# Mutating a nanobody against Caenorhabditis probable small nuclear ribonucleoprotein E

Target sequence: MSQRKIQKVMVQPVNLIFRYLQNRTRVQIWLYEDVTHRLEGYIIGFDEFMNVVFDEAEEVNMKTKGRNKIGRILLKGDNITLIHAAAQEA

Starting nanobody: QLQLVESGGGLVQAGGSLRLSCTASGRTYRMGWFRQGPGKEREFVALISWSGSTTYYADSVKGRFTISRDNAKNTLYLQMNSLKSEDTAVYYCAATSDDGPFTPDGAYWGKGTRVTVSS

Folding the sequences together gives this model.
């Protein structure tokens, strides 16, 4: 299944996101428009549009596994496909 | 220093209703309600924009709770209907002092008001 509409499903309830924030869980975020990169970092804030403040963020190239530090950013909620704990990566 | 004081908590039977208030001592921007049940982590309940035109709710309370605000009174409200035992918690008011995103570490917090829902 390669269709992007399946990848747009938001499966993370806001309270799971808040739990990641409270526990300072390093998470990985899958991006809607970019399947070759993911973001890793800590969620430190959000707003009513589910935009997320992301701290100590790194961009991870999924092909090369290279990492680029980007610091603190605001990530638009409609660019988020999936959020999970980074430790769940094999 | 911005101060937030919650009120309206108490004991209520399941299926009942309760209205919480939170009065701020100064200008606020984003405001929200959070809660912490016995033996549980604090969780998000609802968030509202400064104008009141945009709201966001946790899935567990959608359709039952309504967040609103009256900026003339510097007051935030939470109307809680169809209450369940799972809603038993200390409810906290939170606010930002600028128009940035809500960050718990940068937000101002009230001391909380206790809600107990008896079955």
């Amino acid at each position: 299944m390669s269709q992007r509409k399946i990848q747009k499903v938001m499966v993370q309830p806001v309270n799971l996101i808040f739990r990641y924030l409270q526990n300072r869980t390093r998470v990985q975020i899958w991006l809607y428009e970019d399947v070759t990169h993911r973001l890793e970092g800590y969620i430190i804030g959000f707003d009513e549009f589910m935009n997320v403040v992301f701290d100590e963020a790194e961009e991870v190239n999924m092909k090369t596994k290279g990492r680029n530090k980007i610091g603190r950013i605001l990530l638009k909620g409609d660019n988020i496909t999936l959020i999970h704990a980074a430790a769940q990566e094999a | 220093q911005l101060q937030l004081v919650e009120s309206g908590g108490g004991l209520v039977q399941a299926g009942g209703s309760l209205r919480l208030s939170c009065t701020a001592s100064g200008r606020t921007y984003r405001m929200g309600w959070f809660r912490q049940g016995p033996g549980k982590e604090r969780e998000f309940v609802a968030l509202i924009s400064w104008s009141g035109s945009t709201t966001y709710y946790a899935d567990s309370v959608k359709g039952r709770f309504t967040i609103s605000r009256d900026n003339a009174k510097n007051t935030l409200y939470l109307q809680m209907n169809s209450l369940k035992s799972e809603d038993t918690a200390v409810y906290y008011c939170a606010a930002t002092s600028d128009d940035g995103p809500f960050t718990p570490d940068g937000a101002y917090w009230g001391k909380g008001t206790r809600v107990t829902v008896s079955s």

The site on the target, probable small nuclear ribonucleoprotein E, combined a helix bearing V14, F18, L21 and Q22 with a strand running from I44 to D47, followed by E48, F49 and M50. It offered a largely hydrophobic surface with an acidic patch at D47 and E48. Residues are numbered sequentially along each chain, without an antibody numbering scheme.

The nanobody covered target F18 and F46 with framework residues F34 and F44, met the acidic patch with its CDR1 and CDR2 regions, and laid CDR3 along the strand. All structures and outcomes here were computationally predicted, and none was tested in the laboratory. Each step mutated the template, meaning the best design up to that point. Mutated positions always belong to the nanobody.

## Step 1: P101->L / P104->I

P101->L / P104->I was predicted to impair binding. These CDR3 prolines had rested on target V53 and L21, respectively, and the variant could not be placed reliably. Both replacements were hydrophobic, so added bulk or the loss of proline's backbone restraint may have been responsible. The starting design remained the template.

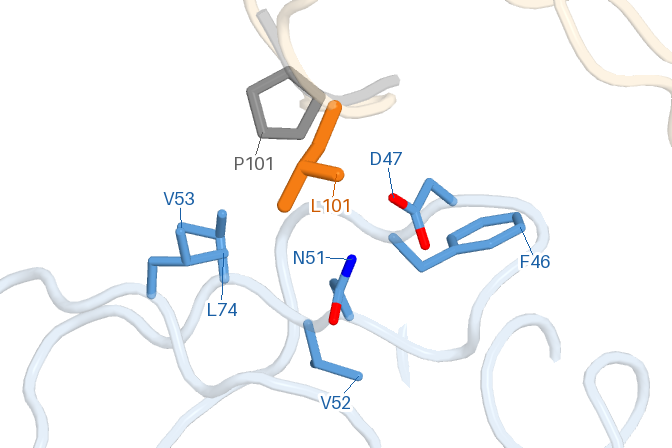
P101->L is shown near target F46, D47, N51, V52, V53 and L74, with the old side chain gray, the new one orange and target residues blue. In every panel, a dashed line is a polar contact in that particular model; the description keeps to bonds found in a majority of the models.

## Step 2: Y56->K / P104->E

The calculation strongly disfavored Y56->K / P104->E. Nanobody Y56, just past CDR2, had lain against target V14, E48 and M50, while P104 touched target L21. No dependable binding mode emerged. Putting charges into both of these largely nonpolar contacts may have cost more than lysine could gain from the nearby acid.

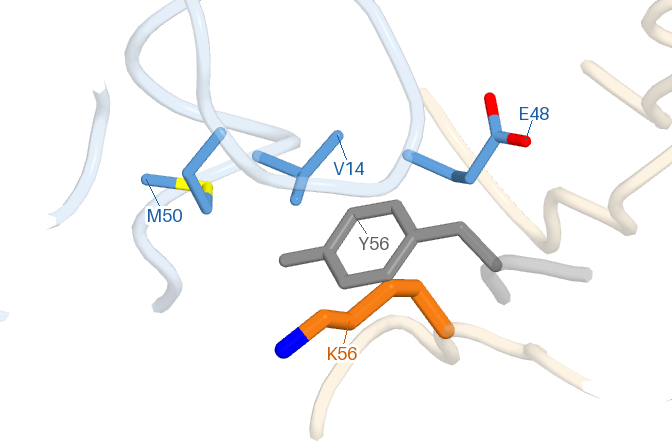
Y56->K is shown with target V14, E48 and M50.

## Step 3: T54->H / P101->V

T54->H / P101->V was predicted to be harmless, though without a gain it was not kept. In CDR2, H54 retained threonine's contact with target F49 but lost E48. V101 still met target V53 and also reached G45, F46 and D47. Proline was therefore not essential at 101, although a benefit at one position could have masked a cost at the other.

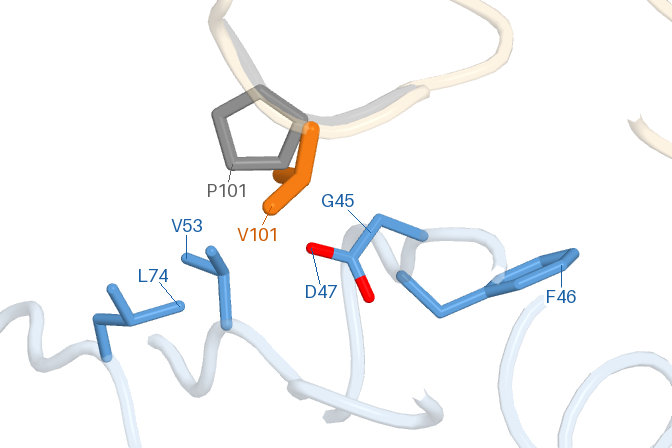
P101->V is shown with target G45, F46, D47, V53 and L74.

## Step 4: S49->I / P104->G

S49->I / P104->G was expected to reduce affinity sharply. S49 in CDR2 had sat against target E48, and P104 against target L21; where their replacements sat was uncertain. Isoleucine may have crowded a carboxylate with a nonpolar group, while glycine removed a packing side chain and could have loosened CDR3.

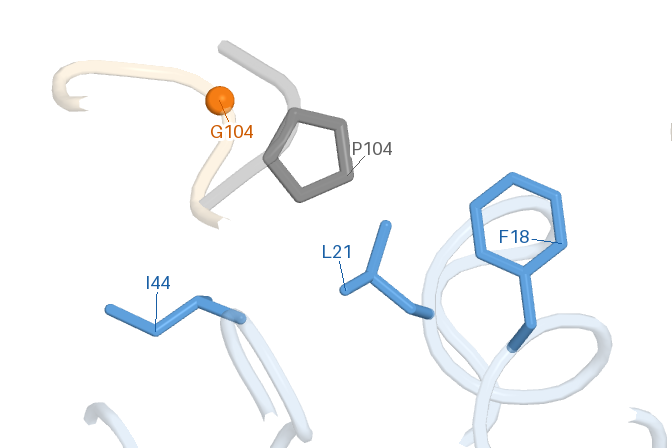
P104->G is shown with target F18, L21 and I44.

## Step 5: Y56->V / F102->R

Y56->V / F102->R was predicted to be very harmful. Nanobody F102 had engaged target F46 through both packing and a hydrogen bond between backbones. The variant had no reliable placement, but arginine was plausibly a poor partner for that aromatic surface, and valine may have been too short to span target V14, E48 and M50.

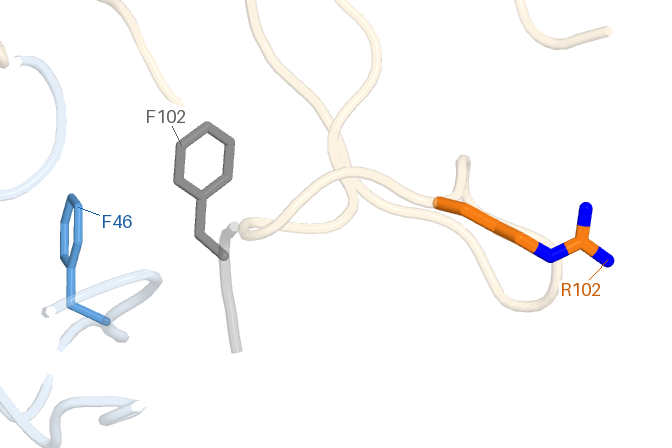
F102->R is shown by target F46, with the variant overlaid on the template's pose.

## Step 6: R30->K / S49->F / Y56->E

R30->K / S49->F / Y56->E was disfavored by the calculation. All three original residues had touched target E48, with R30 in CDR1 forming a salt bridge. The new arrangement was unresolved. Lysine preserved the positive charge, so a bulky ring at 49 or an acid at 56 facing the target's acid seemed the likelier problem, though neither was isolated.

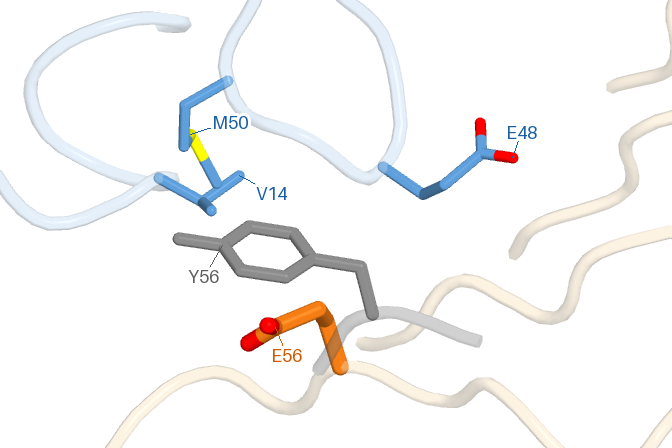
Y56->E is shown with target V14, E48 and M50.

## Step 7: R30->Q / L47->R / P101->L

R30->Q / L47->R / P101->L was predicted to impair binding severely. L47, at the entrance to CDR2, had lain across target F46, D47 and E48. Arginine there may have brought charge too close to the aromatic ring, while glutamine at 30 could not form the salt bridge and leucine added bulk near target V53. With no trustworthy complex, these explanations remained tentative.

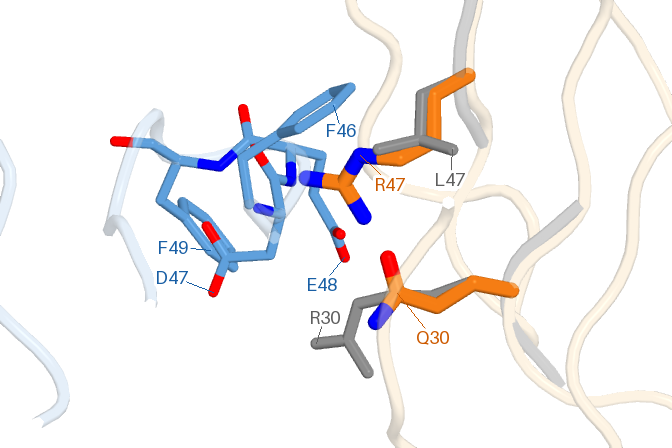
L47->R and R30->Q are overlaid on the template's pose beside target F46, D47, E48 and F49.

## Step 8: R30->H / P101->S

A large reduction in affinity was expected from R30->H / P101->S. R30 had met target D47 and E48, and P101 target V53, but the variant found no convincing position. Histidine is shorter than arginine and mostly neutral, while serine is polar and less constrained than proline. This step alone could not separate their effects.

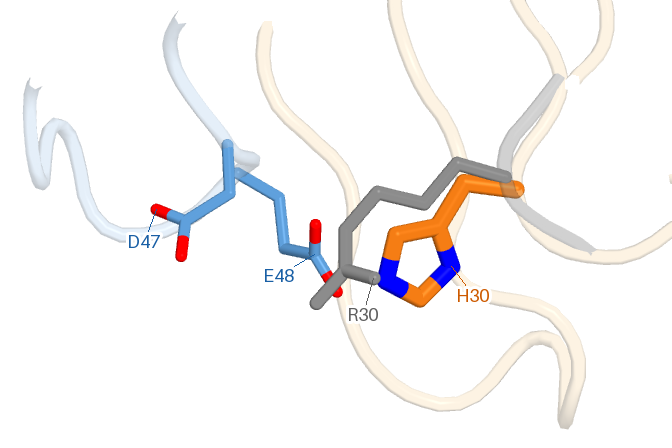
R30->H is overlaid on the template's pose beside target D47 and E48.

## Step 9: Y56->F / P104->R

Y56->F / P104->R was predicted to be harmful. Without the hydroxyl, F56 kept target V14 and M50 but lost E48. R104 still touched target L21 and also reached R24, bringing like charges together. Elsewhere, nanobody F44 lost target F46 and nanobody L47 lost target D47, while nanobody P101 and W109 gained target F46 and F18, respectively. Either the lost contacts or charge repulsion could have explained the decline.

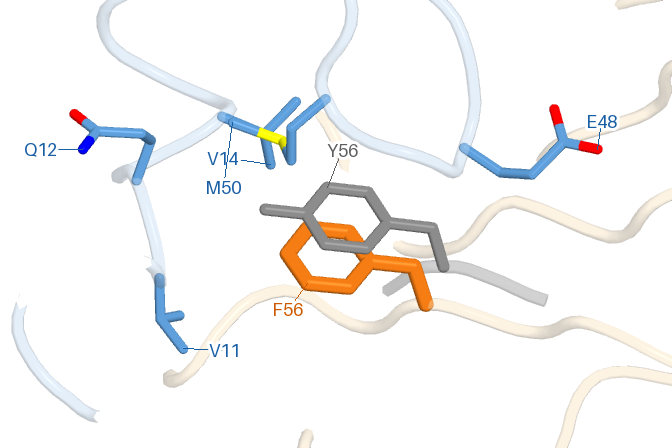
Y56->F is shown with target V11, Q12, V14, E48 and M50.

## Step 10: R30->K / D98->S / P104->R

The calculation was indifferent to R30->K / D98->S / P104->R, so the template stayed. K30 kept the salt bridge to target E48 but lost D47, and position 98 made no lasting contact before or after. R104 again met target L21 and R24, now with a backbone hydrogen bond to I44. Its tolerance here suggested that Y56->F contributed to the loss in step 9, although the accompanying mutations differed.

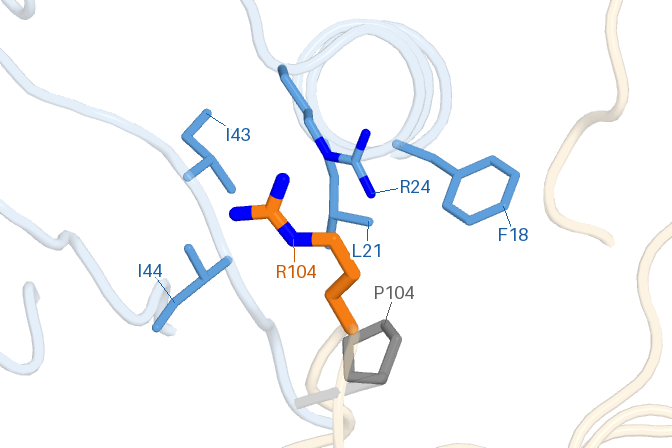
P104->R is shown with target F18, L21, R24, I43 and I44.

## Step 11: L47->K / S49->D

L47->K / S49->D was strongly disfavored by the calculation. Both positions had bordered target E48, and the leucine also covered target F46 and D47. No clear binding mode remained. Aspartate may have repelled the acidic patch, and lysine, like arginine earlier, may have been a poor substitute for leucine's nonpolar packing.

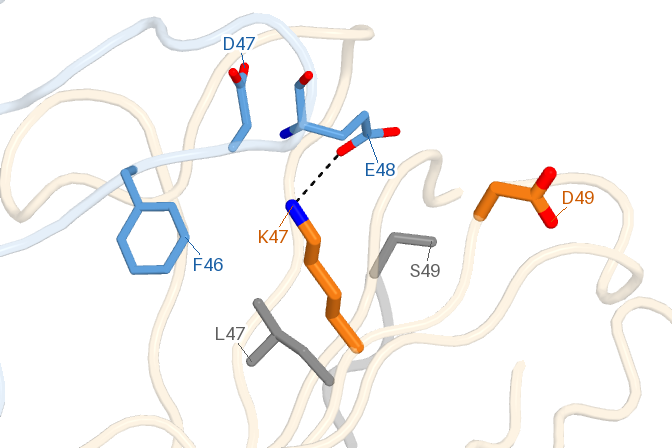
L47->K and S49->D are shown with target F46, D47 and E48.

## Step 12: T54->S / Y56->Q / F102->G

T54->S / Y56->Q / F102->G was expected to reduce affinity greatly. It removed the aromatic rings that had met target V14, E48 and M50 from position 56 and target F46 from position 102, and the resulting geometry was uncertain. Those losses probably mattered more than trimming a methyl group beside target E48 and F49.

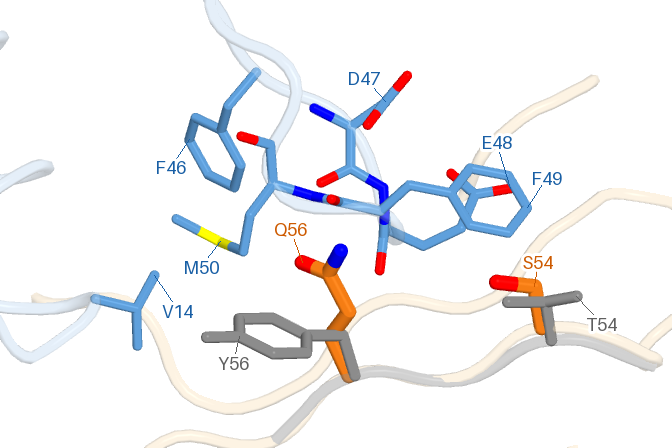
Y56->Q and T54->S are overlaid on the template's pose with target V14, F46, D47, E48, F49 and M50.

## Step 13: P101->L / F102->V

P101->L / F102->V was predicted to be highly harmful. These CDR3 neighbors had lain on target V53 and F46, and the variant could not be positioned with confidence. Both stayed hydrophobic, which suggested that this stretch needed particular shapes, perhaps to keep its backbone aligned with the target strand.

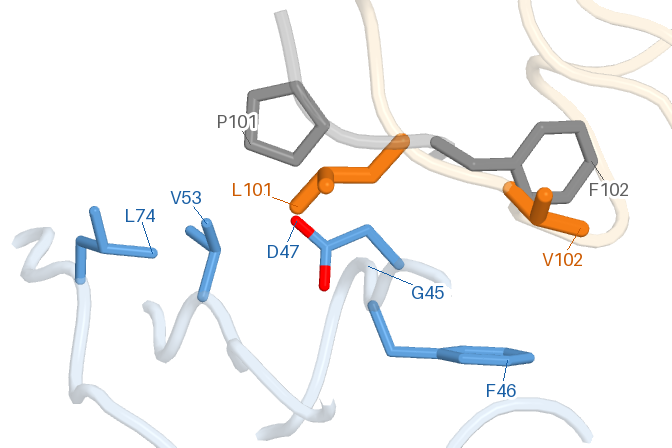
P101->L and F102->V are shown with target G45, F46, D47, V53 and L74.

## Step 14: S49->N / D105->E

S49->N / D105->E was predicted to improve binding and became the template. N49 only grazed target E48, where serine had packed against it, and neither acid at CDR3 position 105 made a persistent contact. Elsewhere, framework R42 gained a hydrogen bond to target Q22. The mutated residues' own contacts did not explain the gain, which may have been indirect.

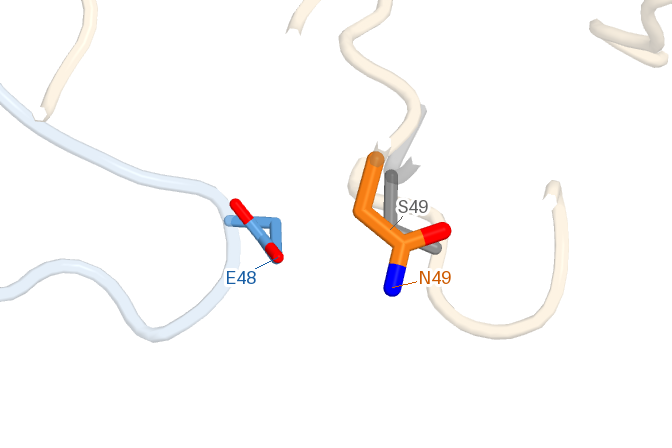
S49->N is shown beside target E48.

## Step 15: T54->F / Y56->E / F102->I

Against the new template, the calculation heavily disfavored T54->F / Y56->E / F102->I. The mutations added bulk where threonine had met target E48 and F49, put an acid near target E48, and removed the aromatic partner of target F46. Any of these could have contributed, and no reliable structure was available to distinguish them.

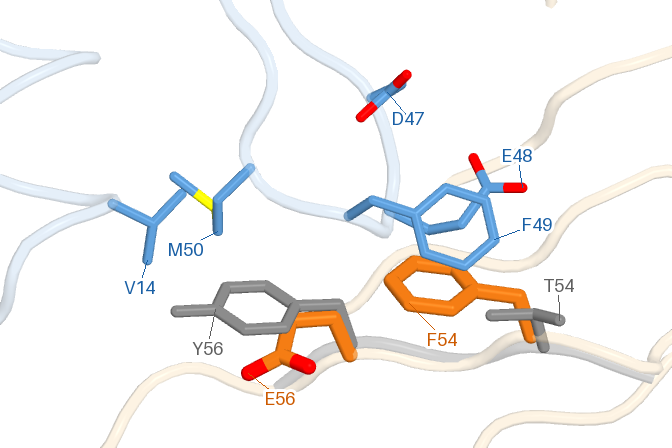
Y56->E and T54->F are overlaid on the template's pose with target V14, D47, E48, F49 and M50.

## Step 16: T54->S / Y56->R

T54->S / Y56->R was expected to enhance affinity and was carried forward. S54 kept target E48 and F49. R56 gave up target V14, retained E48 and M50, and formed a hydrogen bond to the E48 backbone. Nanobody R30 and P101 also picked up contacts with target D47 and F46, respectively.

Arginine plausibly suited this spot because its long stem can lie against methionine while its positive tip donates hydrogen bonds near the acidic patch. Its contribution was not separated from that of serine.

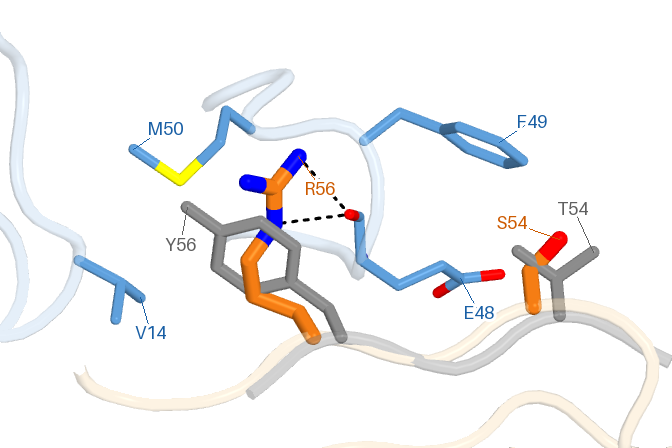
Y56->R and T54->S are shown with target V14, E48, F49 and M50.

## Step 17: R30->H / W50->S / T96->Q

R30->H / W50->S / T96->Q was predicted to be helpful and became the template. H30 made a hydrogen bond to target E48, replacing arginine's salt bridge and its contact with target D47. Positions 50 and 96 had no consistent target contact in either form. Nanobody S54 lost target F49, and nanobody T103 lost target I44.

These contacts did not account for the gain. They did show that the salt bridge was dispensable here, hinting that P101->S was the greater problem in step 8, although the template had since changed.

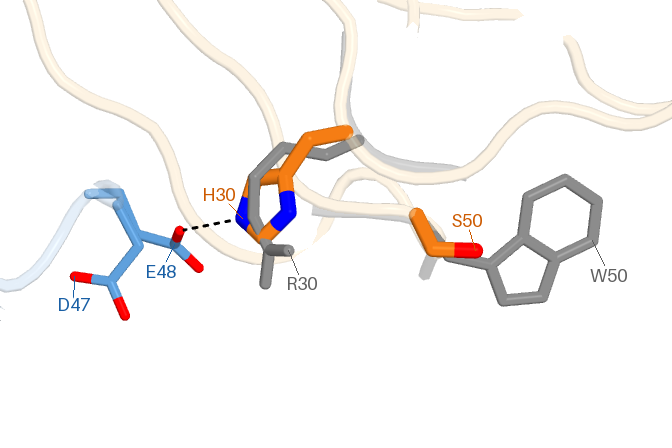
R30->H and W50->S are shown with target D47 and E48.

## The resulting design

The best design came from step 17: QLQLVESGGGLVQAGGSLRLSCTASGRTYHMGWFRQGPGKEREFVALINSSGSSTRYADSVKGRFTISRDNAKNTLYLQMNSLKSEDTAVYYCAAQSDDGPFTPEGAYWGKGTRVTVSS

It carried R30->H / S49->N / W50->S / T54->S / Y56->R / T96->Q / D105->E and was strongly favored by the calculation over the start. Its interface was predicted with moderate confidence. In this final model, R56 lay against target V14 as well as E48 and M50, and framework E41 and R42 formed hydrogen bonds to target N23 and Q22, respectively.

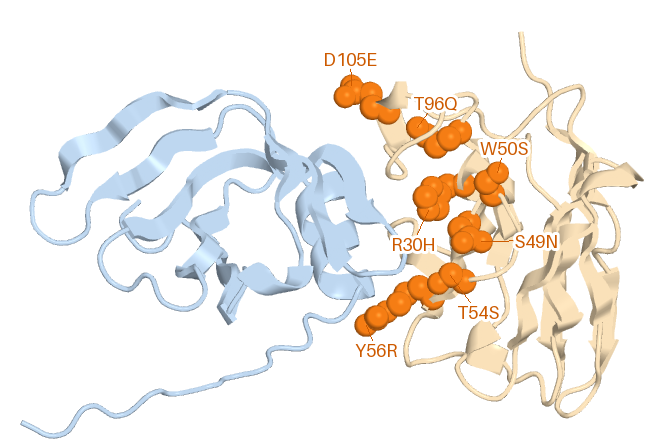
The whole final complex is shown with the target pale blue, the nanobody pale orange and side chains that differ from the start as orange spheres.

## What the predictions favored

The favored designs kept a hydrophobic center, with nanobody F34, F44, L47 and F102 covering target V14, F18 and F46. F34 and F44 were never varied, but every variant that replaced L47 or F102 fared much worse, always alongside other mutations. In CDR3, position 101 suited compact nonpolar residues, proline or valine, near target V53. Proline at 104 covered target L21, with arginine tolerated in one combination.

Around target E48, the predictions favored hydrogen bond donors: histidine or a basic residue at 30, small polar residues at 49 and 54, and arginine at 56. The changes to avoid, judging from combined mutations, were acids at 49 or 56, bulky hydrophobic residues at 49, positive charge at 47, leucine or serine at 101, isoleucine, glutamate or glycine at 104, and loss of the aromatic ring at 102.